# Mutating a nanobody against Lymphocystivirus Uvr/REP helicase

The target is the Uvr/REP helicase of Lymphocystivirus, possibly just one domain of it: MSTCVQLIKQSFERYWIEFIAGFSAAFTLIYYFNKITKSTAISLPSFGSSKGEMICKQTVEKLTGKSFVKTRPKFLLNKVTGRNLELDCYNAELKLAVEYNGEQHYKYKPFFHKTIGEFRELKYRDLLKQIMCKEADITLITVPYTIKDIEGYLRDNVPVKMLKSNI

The starting binder is a nanobody, numbered sequentially along its chain: QVKLEESGGGLVQAGGSLRLSCAASGRTFILLAMGWFRQTPGKERELVAAINVDDGFTHYADSVKGRFTISRDNAKSTVYLQMNSLKPEDTAVYYCAAEERDTYDHYWGPGTQVTVSS

Predicted structure:
């Protein structure tokens, strides 16, 4: 192999490094531009609420007397993906969140999970969410899809100090 | 990948009705939900209506409750938005949207103009 081939190979490796660095810089600039403009930028949370999520929201609002929202709060930034994780029901004043976990959180299903790796990633996100909520002093209550009496479950698991002190 | 194609937009008098359709094609089995958003110039895109593809649960923006109905054709990956009692403030570009399972990535249609005249 000639010295020319070796020099060409080194040039390609250098261009790929600078090419990757250029993409990293552009991604960083897009991230900061979105961050700077995000006081005015559109952020679209999940809109695919299930019936279980709706019942959890209505129930926790009834039990606490406070409004809850679906949100991707900044304290749930997944540094690997660059995305904030989502909470189904969150109230910042109470520091309380409620999650409804469908069957896909508990069982590997090829229809829902393209690969076993996607199922493991979902489990990782669930664990990460629990850890990050605890570190932020947020009470996270997870309601499994197997729970038939959501009101009873939430009444038993919502801290008594957060319950509305009537009726 | 999922592609969304909208139809049914147009001009209508106040108090009239329109029905929007959105056909999804491609890998539609990966979808969690489909819905409709709308946007007026100078404002953020807002959710109008959504339907969960697993259990058929629907929800609506407060401004359209009782006037708009979202439905899904179970045999097709098509959702409809029936818009009744239209008001001039309903004038907007309406976008079909779909949400992917697990990733929560969003797919968007090109949008269809709905104009409600006084």
């Amino acid at each position: 192999m000639s010295t020319c081939v070796q020099l060409i190979k080194q040039s390609f490796e250098r261009y790929w490094i600078e090419f990757i660095a250029g993409f990293s810089a552009a991604f960083t600039l897009i991230y900061y531009f979105n961050k700077i403009t995000k006081s005015t930028a559109i952020s679209l949370p999940s809109f695919g609420s299930s019936k279980g999520e709706m019942i959890c929201k209505q129930t926790v609002e009834k039990l606490t007397g406070k409004s809850f929202v679906k949100t991707r709060p900044k304290f749930l930034l997944n540094k690997v993906t660059g995305r904030n994780l989502e909470l189904d029901c969150y109230n910042a004043e109470l520091k309380l969140a409620v999650e409804y976990n469908g069957e896909q959180h508990y069982k590997y299903k090829p229809f829902f999970h393209k690969t076993i790796g996607e199922f493991r990633e979902l489990k990782y996100r669930d664990l990460l969410k629990q850890i990050m909520c605890k570190e932020a002093d947020i009470t996270l209550i997870t309601v499994p899809y197997t729970i038939k009496d959501i009101e009873g479950y939430l009444r038993d698991n919502v801290p008594v100090k957060m319950l509305k002190s009537n009726i | 990948q999922v592609k969304l194609e909208e139809s049914g937009g147009g001009l209508v008098q106040a108090g009239g009705s329109l029905r929007l359709s959105c056909a999804a094609s491609g890998r539609t089995f990966i979808l969690l939900a489909m819905g409709w958003f709308r946007q007026t110039p100078g404002k953020e895109r807002e959710l109008v209506a959504a339907i969960n593809v697993d259990d058929g649960f629907t929800h609506y923006a407060d401004s359209v409750k009782g006037r708009f109905t979202i439905s899904r054709d179970n045999a097709k990956s098509t959702v409809y938005l029936q818009m009744n009692s239209l008001k001039p403030e309903d004038t907007a570009v309406y976008y079909c949207a779909a949400e992917e399972r697990d990733t929560y990535d969003h797919y968007w249609g090109p949008g269809t103009q709905v104009t409600v005249s006084s």

All structures and binding outcomes here are computed predictions, not measurements.

## G35D

If G35D is made in CDR1, the binder is predicted to bind worse than the reference, the best design so far and here the starting sequence. Aspartate adds a charge where glycine has no side chain, but neither binder is placed reliably on the target, so contacts cannot explain the result.

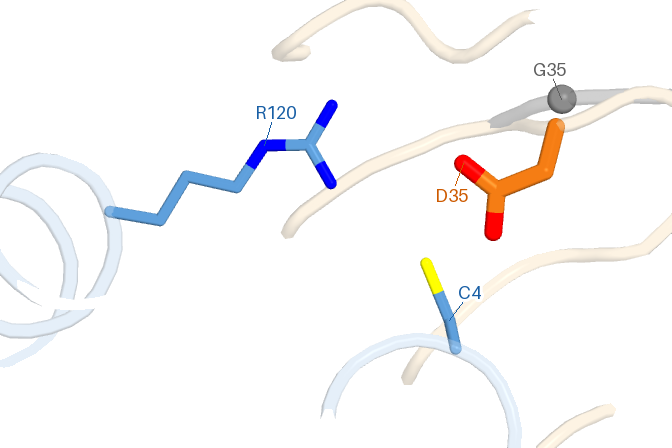
G35D near target Cys4 and Arg120, with the old binder overlaid on the new pose and the old side chain gray, the new one orange and target residues blue. Each close-up shows one of several predicted models, with close polar atoms joined by dashes; the text follows the consensus of the predictions, so the two can differ.

## G35P

The G35P variant's affinity is estimated to be lower than the reference's. Proline restricts the backbone, and the binding mode stays uncertain. Since aspartate also loses here, the nanobody may need glycine's small size or flexibility.

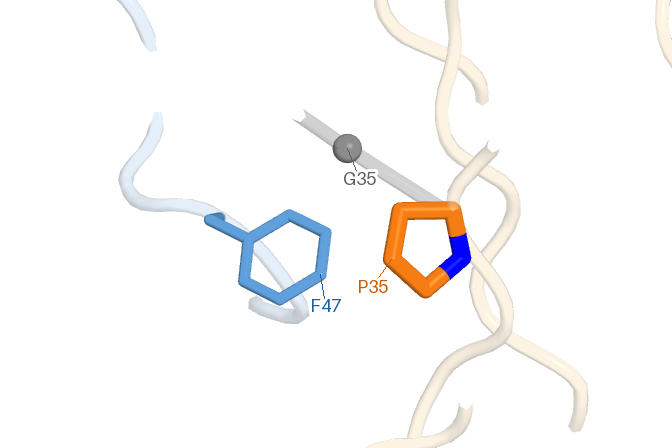
G35P with target Phe47.

## D55G

Set against the reference, the D55G variant is a weaker predicted binder. The mutation removes a negative charge from CDR2 and probably loosens the loop, but there are no dependable contacts to compare.

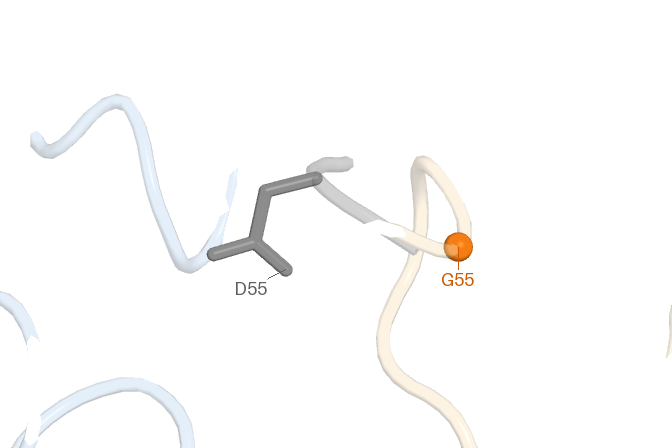
D55G, with the old binder overlaid on the new pose and no target residue close enough to draw.

## A33W, D55K and E100M

With A33W, D55K and E100M together, the binder is expected to hold the target more loosely. The mutations add bulk to CDR1, reverse a charge in CDR2 and remove one from CDR3. No trustworthy pose emerges, and none of the three can be blamed individually.

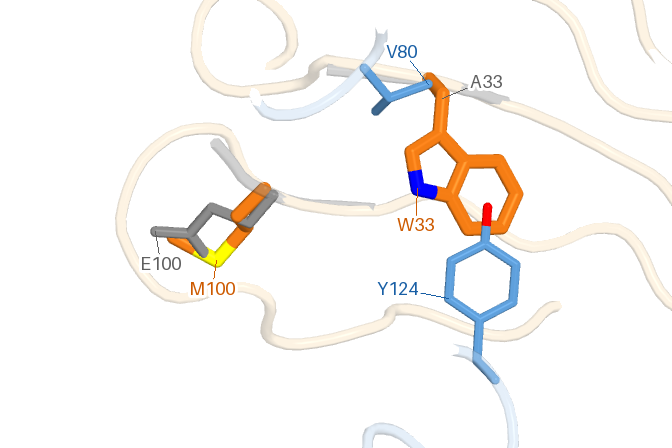
A33W and E100M near target Val80 and Tyr124, with the old binder overlaid on the new pose.

## D55Y

D55Y appears unfavorable to predicted binding, and the binder's placement is still unresolved. Neither glycine nor a large aromatic ring improves on Asp55, which suggests that its charge or short polar shape is useful.

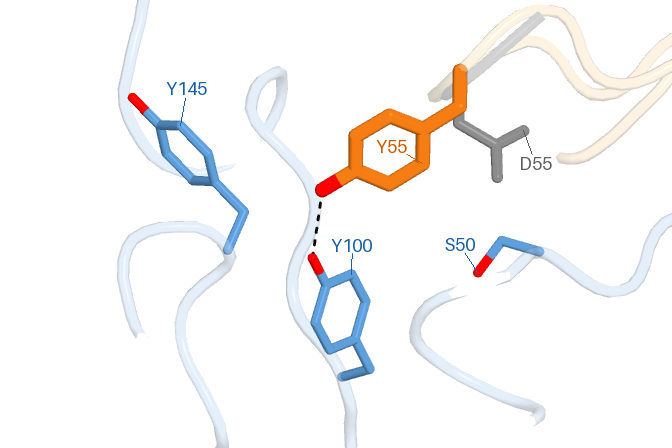
D55Y near target Ser50, Tyr100 and Tyr145, with the old binder overlaid on the new pose.

## F57N

If F57N is made, modelled binding gets worse. A small amide replaces an aromatic ring in CDR2. Losing nonpolar surface may matter, though neither design docks clearly enough to tell.

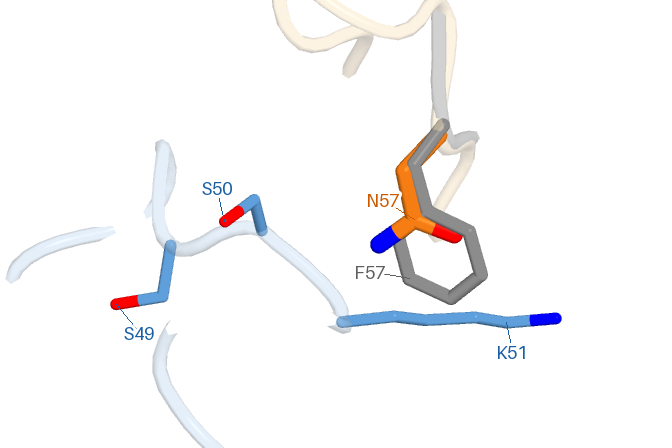
F57N near target Ser49, Ser50 and Lys51, with the old binder overlaid on the new pose.

## E99N

The E99N variant's affinity is estimated to be higher than the reference's, and a well-defined complex appears where Glu99 gives none. In CDR3, Asn99 rests against target Ser46 and Phe47 and hydrogen-bonds to the backbone of Phe47.

A short, neutral amide plausibly suits this uncharged stretch of loop: it can pair with the backbone without the cost of stripping water from a carboxylate. This design becomes the reference.

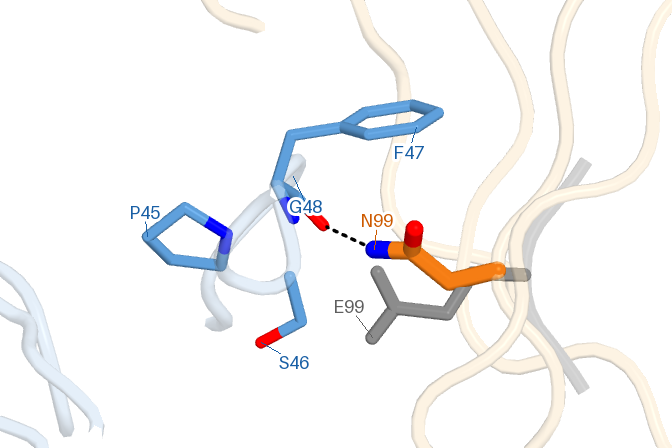
E99N with target Pro45, Ser46, Phe47 and Gly48.

## N99Y

Compared with the new reference, the N99Y variant is a far weaker predicted binder. The pose becomes unreliable, and with it go Asn99's hydrogen bond and its fit against target Ser46 and Phe47. Both glutamate and tyrosine are longer than asparagine and lack its amide, so the position seems to need a compact polar group. Asn99 stays.

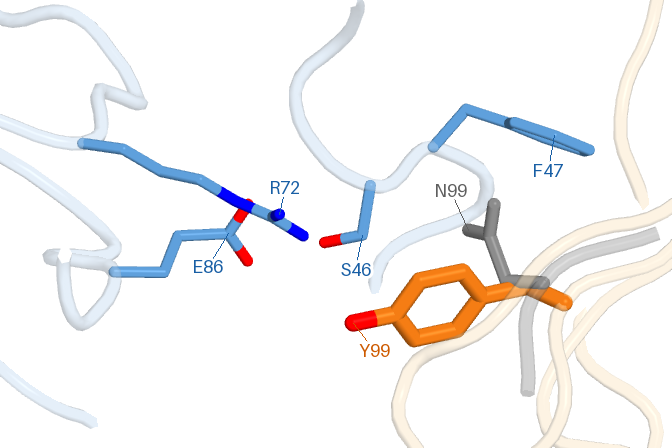
N99Y near target Ser46, Phe47, Arg72 and Glu86, with the variant overlaid on the earlier design's pose.

## A98F

Once A98F is introduced, the binder is predicted to bind more tightly. Despite its size, Phe98 in CDR3 only grazes target Phe47, just as alanine does. The new contact is elsewhere, between binder Ile30 and target His113. The ring may therefore act indirectly, by adjusting how the binder's loops sit. A98F joins E99N in the reference.

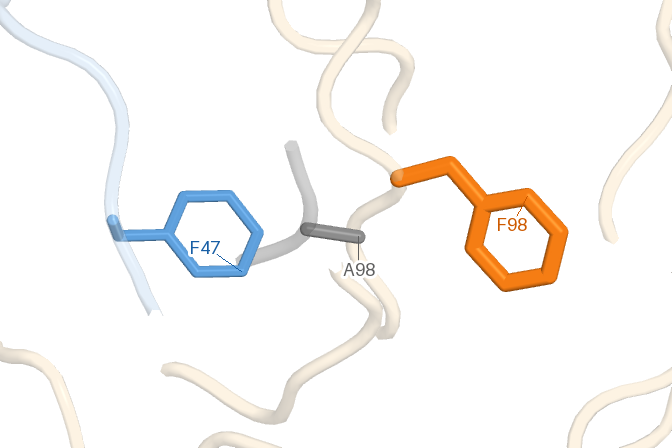
A98F with target Phe47.

## F57Y

Placed in this reference, F57Y looks strongly unfavorable to computed binding. Phe57 lies against target Ser50, Lys51 and Met54, where a ring can cover methionine and the nonpolar part of lysine. With tyrosine, the complex is no longer well defined. The contacts do not explain why one added hydroxyl costs so much in this design, and Phe57 is kept.

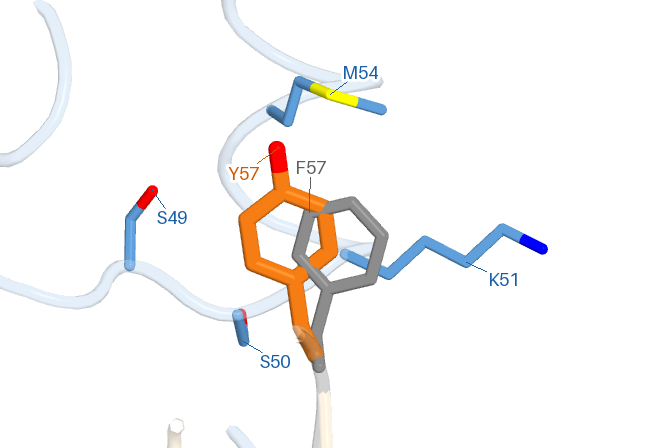
F57Y near target Ser49, Ser50, Lys51 and Met54, with the variant overlaid on the earlier design's pose.

## N52R

If N52R is made, the binder is expected to bind far worse. Asn52 in CDR2 hydrogen-bonds to the backbone of target Gly48 and sits against Ser49 and Ser50, whereas the arginine variant has no dependable placement. A long, charged side chain probably cannot fit so close to the target's backbone. The reference is unchanged.

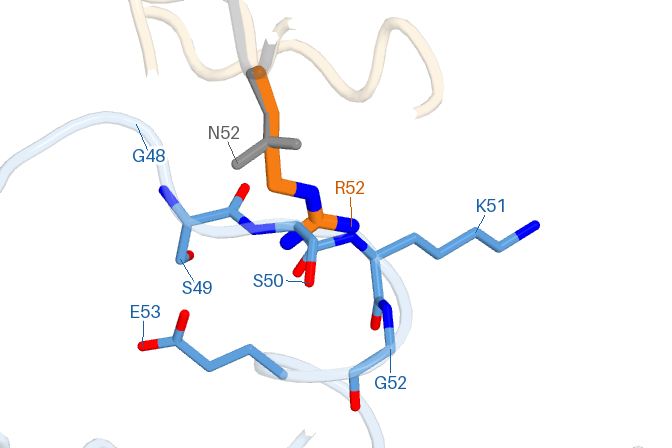
N52R beside the target stretch from Gly48 to Glu53, with the variant overlaid on the earlier design's pose.

## Y104L

The Y104L variant's estimated affinity exceeds that of the reference. Leucine contacts the same target residues as tyrosine, Arg72 and Glu86, so this CDR3 position does not seem to need a ring or hydroxyl. Binder Arg101 also gains contact with target Phe112, perhaps because the smaller side chain lets the loop settle differently. Y104L is carried forward.

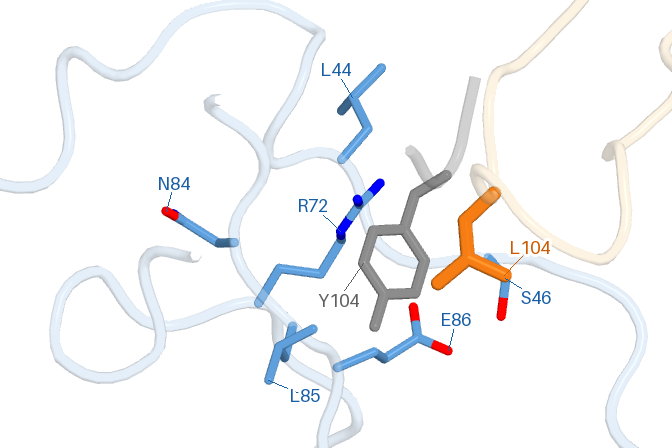
Y104L with target Leu44, Ser46, Arg72, Asn84, Leu85 and Glu86.

## L32T

Set against the reference, the L32T variant is a weaker binder in the prediction. Leu32 in CDR1 brushes target Ser46, while the smaller, more polar threonine brushes Gly48 instead. Binder Asp54 gains a hydrogen bond to target Gln104, yet the design still loses, so the contacts do not account for the outcome. The reference keeps Leu32.

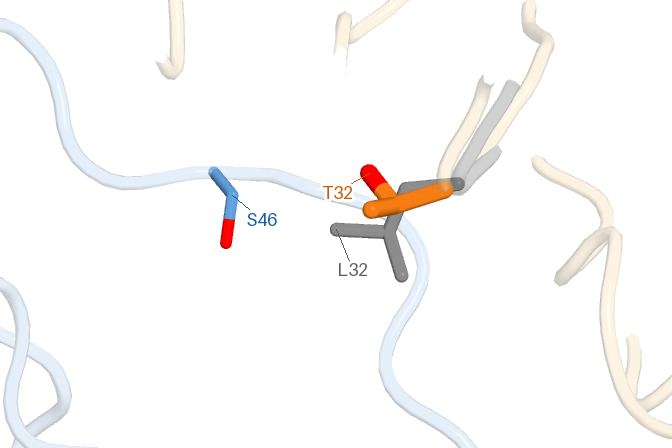
L32T with target Ser46.

## F57R

With F57R, modelled binding becomes much looser. The contacts of Phe57 with target Ser50, Lys51 and Met54 give way to an uncertain pose. Arginine replaces the ring with a flexible chain and would bring positive charge near Lys51. Together with the asparagine result, this suggests that the patch prefers an aromatic surface. The mutation is dropped.

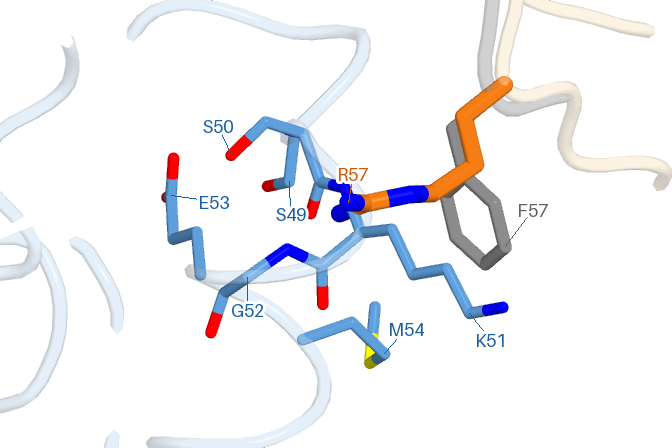
F57R beside the target stretch from Ser49 to Met54, with the variant overlaid on the earlier design's pose.

## L31P, L32T and F57Y

Combined in the reference, L31P, L32T and F57Y appear favorable to predicted binding. Position 31 makes no lasting target contact before or after, and position 32 loses its slight touch on target Ser46. Tyr57 covers the same Ser50, Lys51 and Met54 patch as phenylalanine. Elsewhere, binder Asp54 gains contact with target Phe112, while binder Leu104 loses target Arg72.

L32T and F57Y each lose when tried singly, so their effects seem to depend on context. Proline may reshape CDR1 in a way that accommodates them, but L31P is never tested alone, and the earlier F57Y design also lacks Y104L. No single mutation can take the credit, and all three are kept.

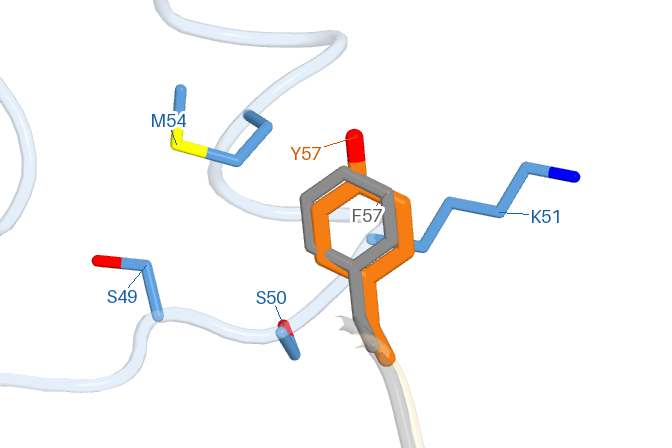
F57Y with target Ser49, Ser50, Lys51 and Met54.

## The resulting binder

The best design overall carries L31P, L32T, F57Y, A98F, E99N and Y104L. It is predicted to bind far better than the starting nanobody, with a confidently modelled interface.

Its sequence is: QVKLEESGGGLVQAGGSLRLSCAASGRTFIPTAMGWFRQTPGKERELVAAINVDDGYTHYADSVKGRFTISRDNAKSTVYLQMNSLKPEDTAVYYCAFNERDTLDHYWGPGTQVTVSS

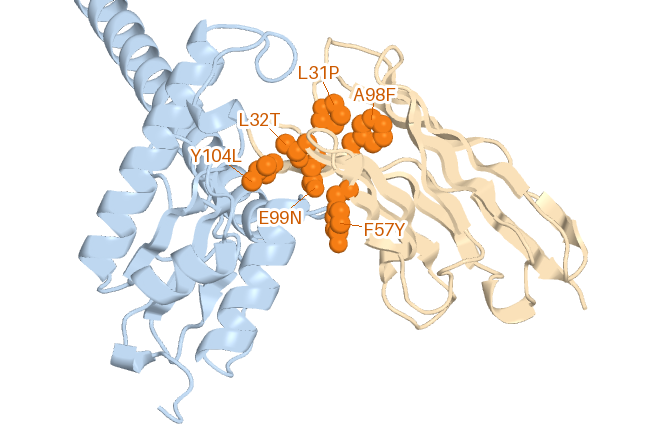
The final complex, with the target pale blue, the binder pale orange and side chains that differ from the start as orange spheres.

## What this target wants from a binder

The predictions favor a binder that wraps the target loop from Leu44 to Ser50. Target Phe47 is central, surrounded by binder Ala33, Phe37, Ala50, Ala97, Asn99 and His106 in a largely nonpolar pocket. Polar side chains pair with the target's backbone: Asn99 with Phe47, Asn52 with Gly48, His59 with Ser49, His106 with Pro45 and Asp55 with Lys51. At binder positions 52 and 99, the compact asparagine beats every alternative tried.

Beside this loop, the predictions favor an aromatic residue at binder position 57 against target Lys51 and Met54, with tyrosine succeeding only in the final combination. Leucine is preferred to tyrosine at 104, and phenylalanine to alanine at 98, though the latter probably helps indirectly.

Around the edges, binder Asp102 and Asp105 form salt bridges with target Arg125 and Arg83, respectively, while binder Ile30, Asp54 and Arg101 engage the target's Phe112 to Lys114 stretch. These positions are not mutated, so their importance is inferred from the structure alone, as is a possible repulsion between binder Arg27 and target Lys114.

The predictions argue against long or bulky side chains at binder positions 52 and 99, against arginine or asparagine at 57 and, more tentatively, against replacing Gly35 or Asp55.